# A helical minibinder for a Caulobacter MerR-type protein

The site on this HTH merR-type domain-containing protein, from an unclassified Caulobacter, mixes oily and charged chemistry. Leucines, isoleucines and aromatic rings lie along its helices among arginines, lysine and glutamates, so a binder has to cover nonpolar surface while accommodating the charges beside it.

Target sequence: MIPSIAPSRPIRLRSSVLVPINVLAARLGLSHRALRHYEALGLVHSERDFGNTRHYDSQAVATLEVIAFLRRADIAIPVIRSIIALRHDRPRYLQAIREALIDAAEHKERDLAALREALVDLESASAAFQPQEEAGNDPSQRLCGTDDQVGPSDVRPS

Starting binder, 64 residues forming two helices joined by a loop: SRDEVRRLFREILDLFDGYIESMEEDGDDDDDEEFRIFMKVFADKMDEYLEAMKELREALKKSS

All structures and binding effects here are computed, and none is measured. Mutations always refer to the binder, and each variant is made from the best design so far.

## The patch around target L94

Following F35S+S63V, the binder is predicted to bind far less tightly. Binder F35, in helix 2, packs against target R90, Y93 and L94, while S63 only grazes target E123. The variant has no reliable pose. Replacing a well-packed ring with a small polar group is the likelier cause, though the mutations are not separated.

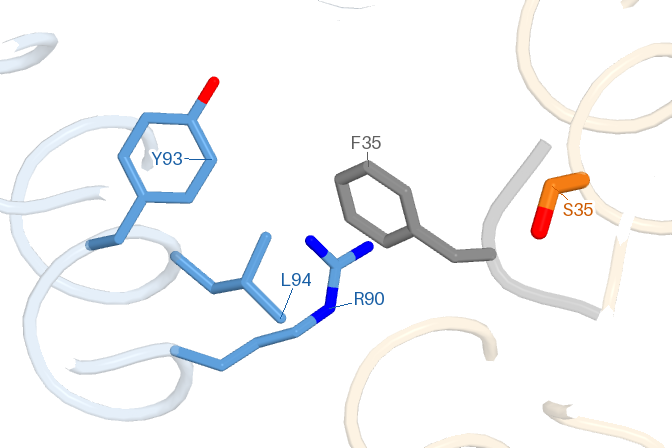
F35S beside target R90, Y93 and L94, with the old side chain gray, the new one orange and target residues blue. Each close-up shows one of several predicted models, with close polar atoms joined by dashes; the text goes by what most predictions agree on, which may be fewer bonds.

It seems that F16M+F35I is unfavorable to predicted binding. Binder F16, in helix 1, lies across target L94, I97, R98 and L101, so both mutations remove a ring from the L94 patch. The replacements are hydrophobic, yet the complex cannot be placed with confidence, which suggests that shape matters too.

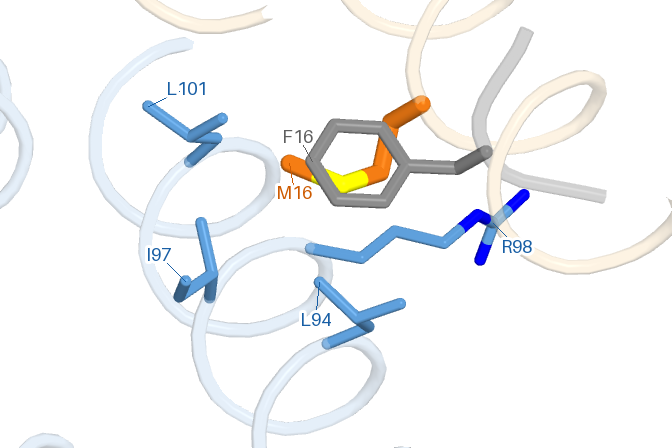
F16M with target L94, I97, R98 and L101.

## Polar edges and the approach to target R90

E33G+D47S vs. the best design so far: predicted equivalent. Position 33 has no lasting target contact with either residue. Also in helix 2, the salt bridge from D47 to target R72 becomes a hydrogen bond from serine, and some packing shifts elsewhere. A neutral polar partner appears adequate for R72. The starting design stays.

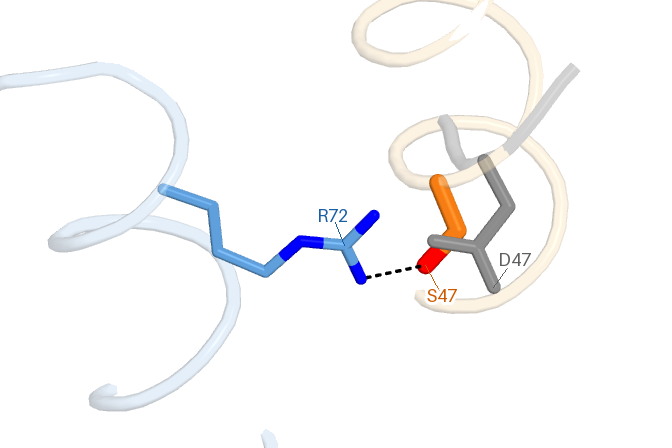
D47S next to target R72.

With I20M+S64N, the binder is expected to bind about as tightly as before, and neither mutation is kept. In helix 1, M20 retains isoleucine's contact with target L94 and also reaches Q95. The terminal N64 rests on target L119 as serine does. Binder R2 loses its salt bridge to target E109 without evident net cost.

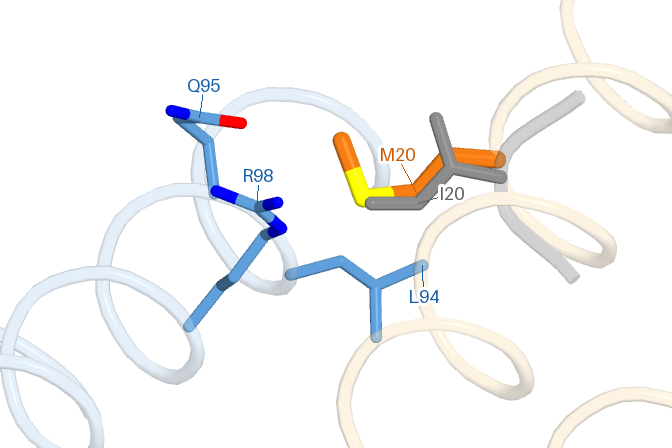
I20M with target L94, Q95 and R98.

Y19V+D31P appears unfavorable to binding in the prediction. Binder Y19 packs on target L94 from helix 1, and loop residue D31 just brushes target R90. No dependable pose emerges. Valine may be too short to reach L94, or proline may constrain the loop.

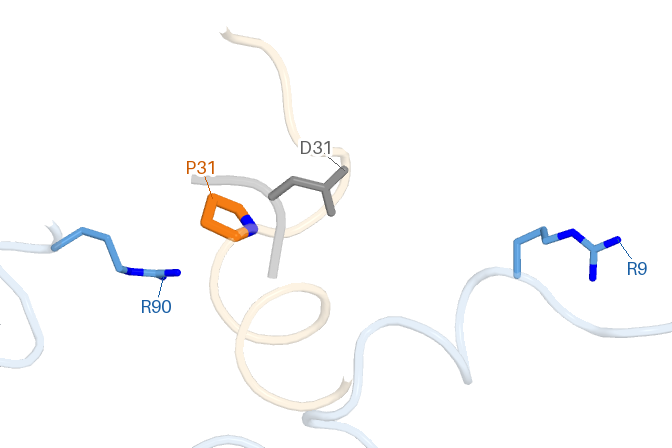
D31P with target R9 and R90.

R6Y+F35W against the best design so far: predicted weaker. In helix 1, tyrosine still touches target E109 but cannot form arginine's salt bridge. W35 keeps target L94 while losing R90 and Y93, so the bigger ring reaches less of the patch. Either loss could contribute.

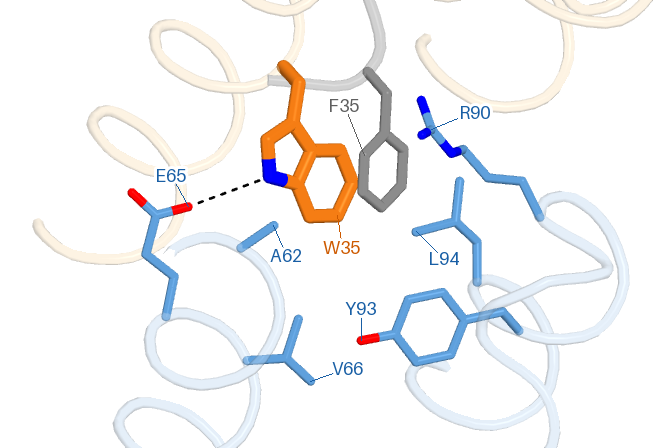
F35W among target A62, E65, V66, R90, Y93 and L94.

Following I20F+D32R, modelled binding is far weaker, and the pose is uncertain. Binder I20 sits against target L94, and D32, at the start of helix 2, forms a salt bridge with target R90. Arginine would turn that attraction into repulsion, while phenylalanine may crowd L94.

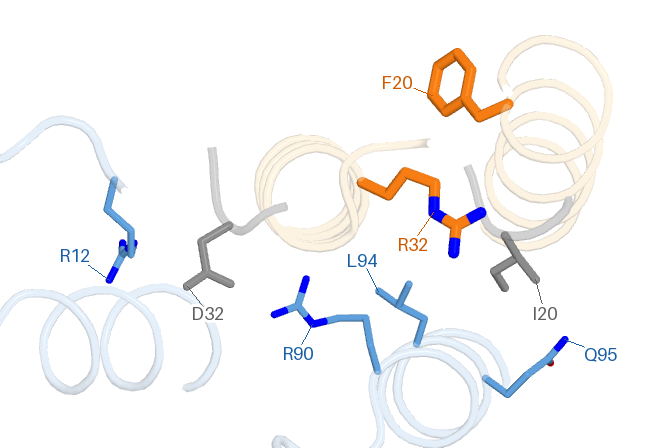
I20F+D32R laid onto the earlier design's pose, with target R12, R90, L94 and Q95.

## Along the target helix from R90 to L119

It seems that M53V+L56V is favorable to predicted binding, and this variant becomes the best design so far. Both positions are in the later part of helix 2. M53 touches target K108 and L112, whereas V53 touches only K108. V56 stays on L112 as leucine does. Smaller side chains may let the helices settle together, but the contacts do not explain the gain.

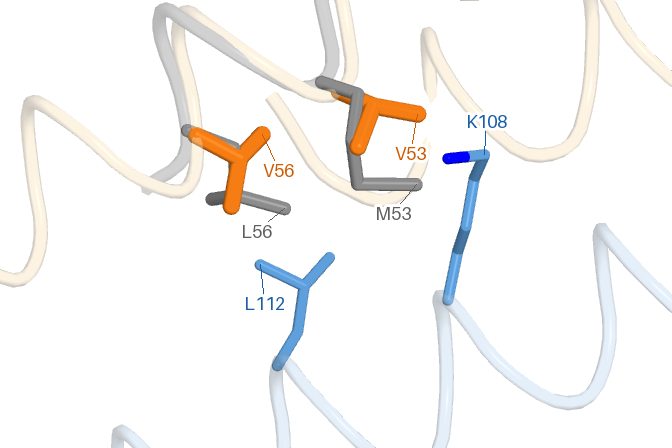
M53V+L56V facing target K108 and L112.

R2M+L13F vs. the best design so far: computed to be weaker. Near the start of helix 1, R2 pairs with target E109 and touches L112, though it lies close to the like charge of R116. Methionine packs on E109 and L112, removing both the attraction and the repulsion. F13 meets target R98 and I102 just as leucine does. The lost salt bridge or the added bulk could be responsible, although I20M+S64N loses the same bridge without a net penalty.

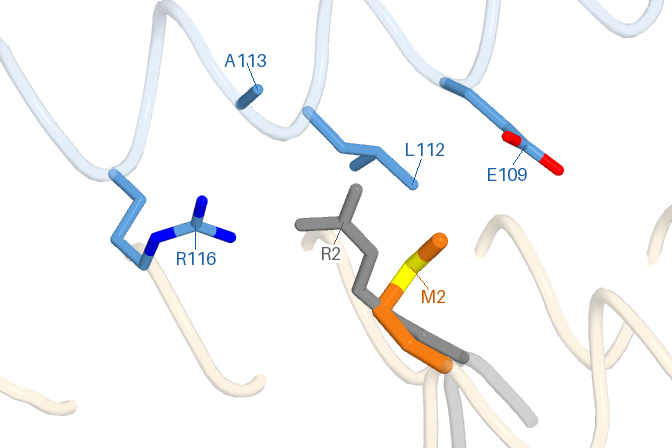
R2M near target E109, L112, A113 and R116.

With Y19W+D32Q, the binder is predicted to hold the target far less tightly. Tryptophan enlarges the ring that lies on target L94, and glutamine removes the charge that pairs with target R90. The resulting pose is unreliable. Both variants that remove D32 fare very poorly, which points to a need for its acid, though each carries a second mutation.

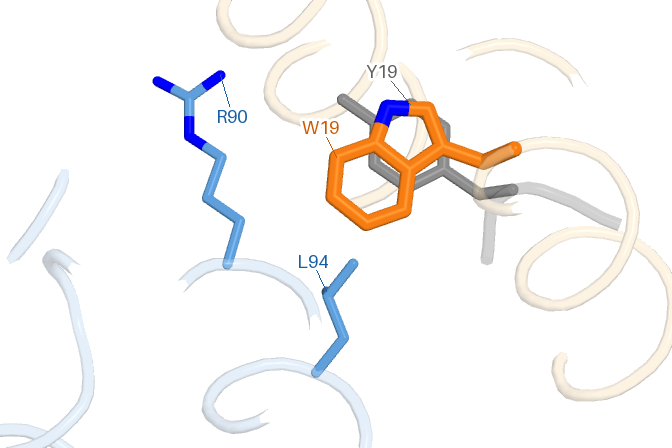
Y19W laid onto the earlier design's pose, with target R90 and L94.

V56Y+L60I appears favorable to modelled binding, and both mutations are carried forward. Near the end of helix 2, Y56 stays on target L112, and I60 adds L112 to leucine's contacts with L115 and R116. Binder L50 loses contact with target K108. Fuller coverage of the nonpolar L112 plausibly accounts for the gain.

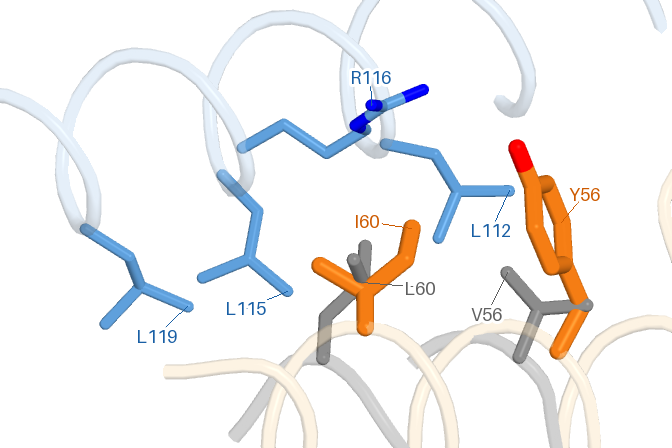
V56Y+L60I with target L112, L115, R116 and L119.

F9Q+D31E compared with the best design so far: predicted far weaker. Binder F9, in helix 1, covers target L101, I102 and A105, but glutamine reaches only A105. In the loop, E31 gains packing, a backbone hydrogen bond and a salt bridge with target R90. Uncovering the hydrophobic patch probably costs much more than these additions return.

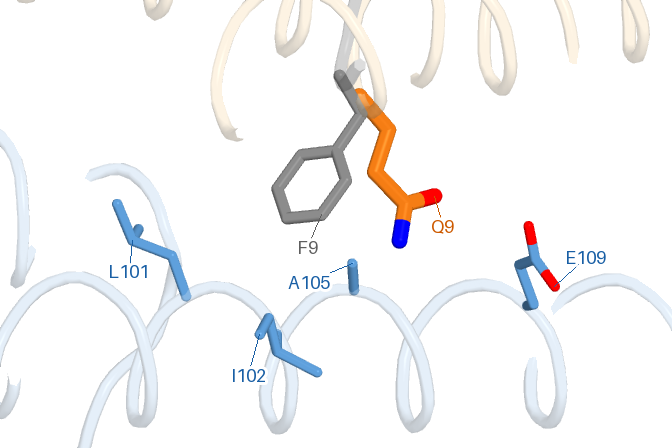
F9Q with target L101, I102, A105 and E109.

Following F35I+V53Q+Y56S, binding is expected to be far weaker. The mutations remove the ring on target R90, Y93 and L94, put a polar group where valine meets K108, and strip the tyrosine from L112. Both ends of helix 2 change at once and no trustworthy pose results, so the damage cannot be assigned to one position.

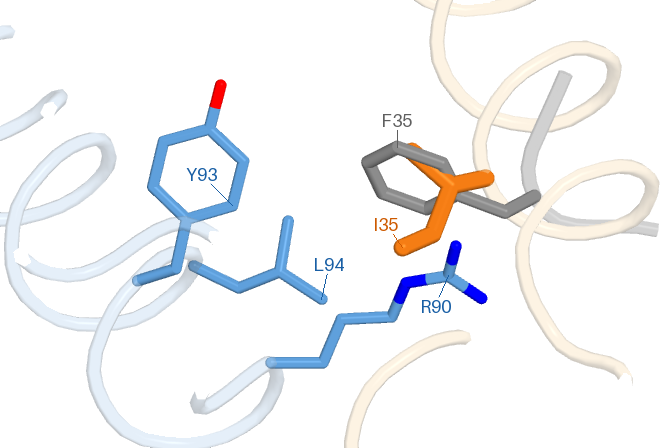
F35I laid onto the earlier design's pose, with target R90, Y93 and L94.

## Target F69 and the region around the binder's loop

It seems that D28G+M46L+K61L is strongly favorable to predicted binding, making this the best design so far. In the middle of helix 2, M46 touches target L101, whereas L46 packs against F69. L61 keeps lysine's contact with target L115 using a fully nonpolar side chain, and binder R57 now reaches L115 too. Loop position 28 has no persistent target contact before or after, though glycine may ease the turn. Better hydrophobic packing is a reasonable explanation, but no single mutation can take the credit.

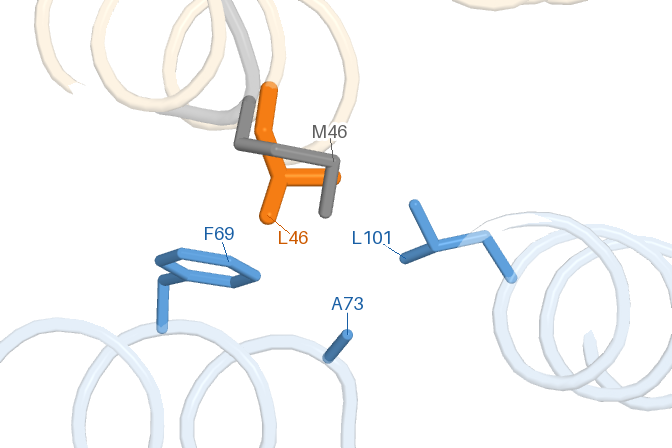
M46L with target F69, A73 and L101.

M23V+D30M vs. the best design so far: predicted weaker. Late in helix 1, M23 touches target R90 and L94, while valine touches P91 instead. Loop residue D30 packs against R90 and forms a salt bridge with it, whereas M30 offers only a backbone hydrogen bond. Losing an acid beside this arginine is a plausible cause.

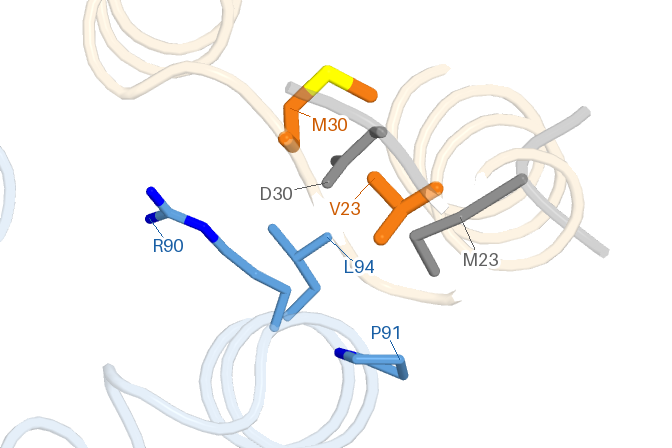
M23V+D30M with target R90, P91 and L94.

With M23V+F35L, the binder is predicted to bind about as tightly as the best design so far, which is retained. V23 only skims target L94, and L35 lightly touches V66, R90, Y93 and L94. Binder F16 shifts from target L94 and R98 toward F69, and D32 picks up target Q59 and A62. This rearrangement may offset the looser packing, so a ring at position 35 is not indispensable in this setting.

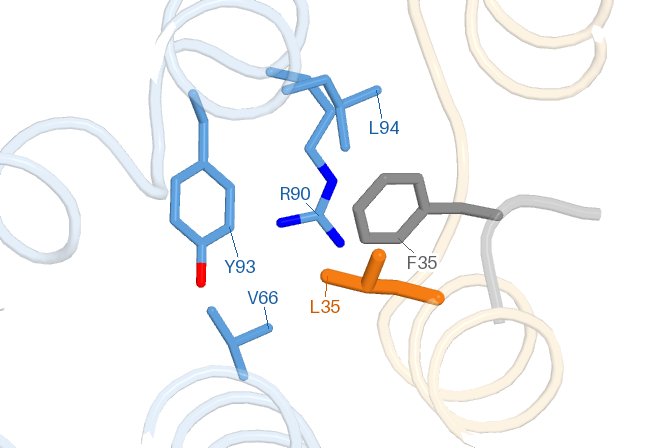
F35L with target V66, R90, Y93 and L94.

Y19E+M23V appears inconsequential for computed binding and is not adopted. E19 still packs on target L94, presumably through its methylene groups, and V23 touches R90 and P91. Binder F38 gains contact with L94, and R2 regains its salt bridge to target E109. Position 19 can apparently do without a ring. Because M23V occurs in both of these neutral variants, D30M is the likelier source of the loss in M23V+D30M.

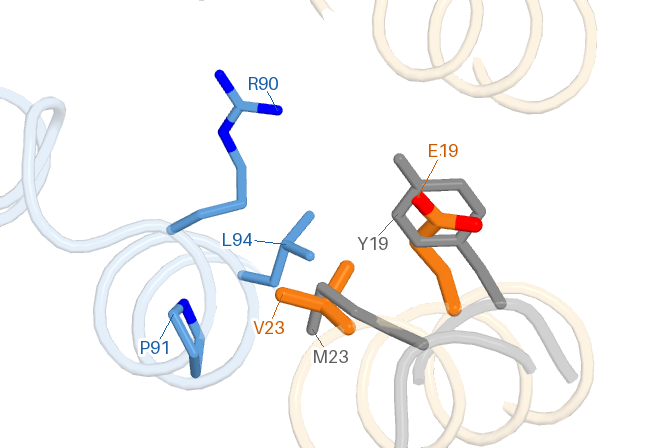
Y19E+M23V with target R90, P91 and L94.

## The whole interface

The best design overall carries D28G+M46L+M53V+L56Y+L60I+K61L relative to the start. It is predicted to bind far more tightly than the starting binder, with a confidently modelled interface in which Y56 also forms a hydrogen bond to target R116.

Final sequence: SRDEVRRLFREILDLFDGYIESMEEDGGDDDDEEFRIFMKVFADKLDEYLEAVKEYREAILKSS

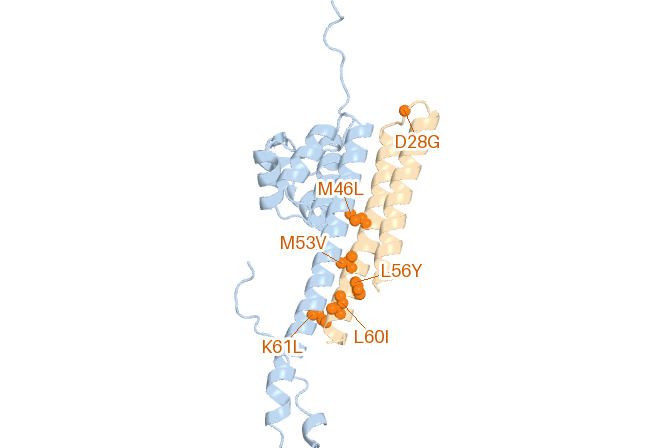
The final complex, with the target pale blue, the binder pale orange and side chains that differ from the start shown as orange spheres.

The predictions favor a long hydrophobic face. On binder helix 1, F9 covers target L101, I102 and A105, and F16 covers L94 through L101. On helix 2, F35 fits target R90, Y93 and L94, with leucine tolerated in one setting, while M39, F42 and L46 surround F69. Farther along, the favored combination is a compact V53 against target K108, with Y56, I60 and L61 over L112 and L115.

At the edges, the predictions favor acids at binder positions 30 and 32 for target R90, and arginine at 6 for target E109. Binder positions 19, 20, 23 and 47 accept some substitution. They disfavor polar replacements at 9 and 35, a positive charge facing R90, and larger rings at 19, 20 or 35, although each of these inferences rests on mutations made in combination.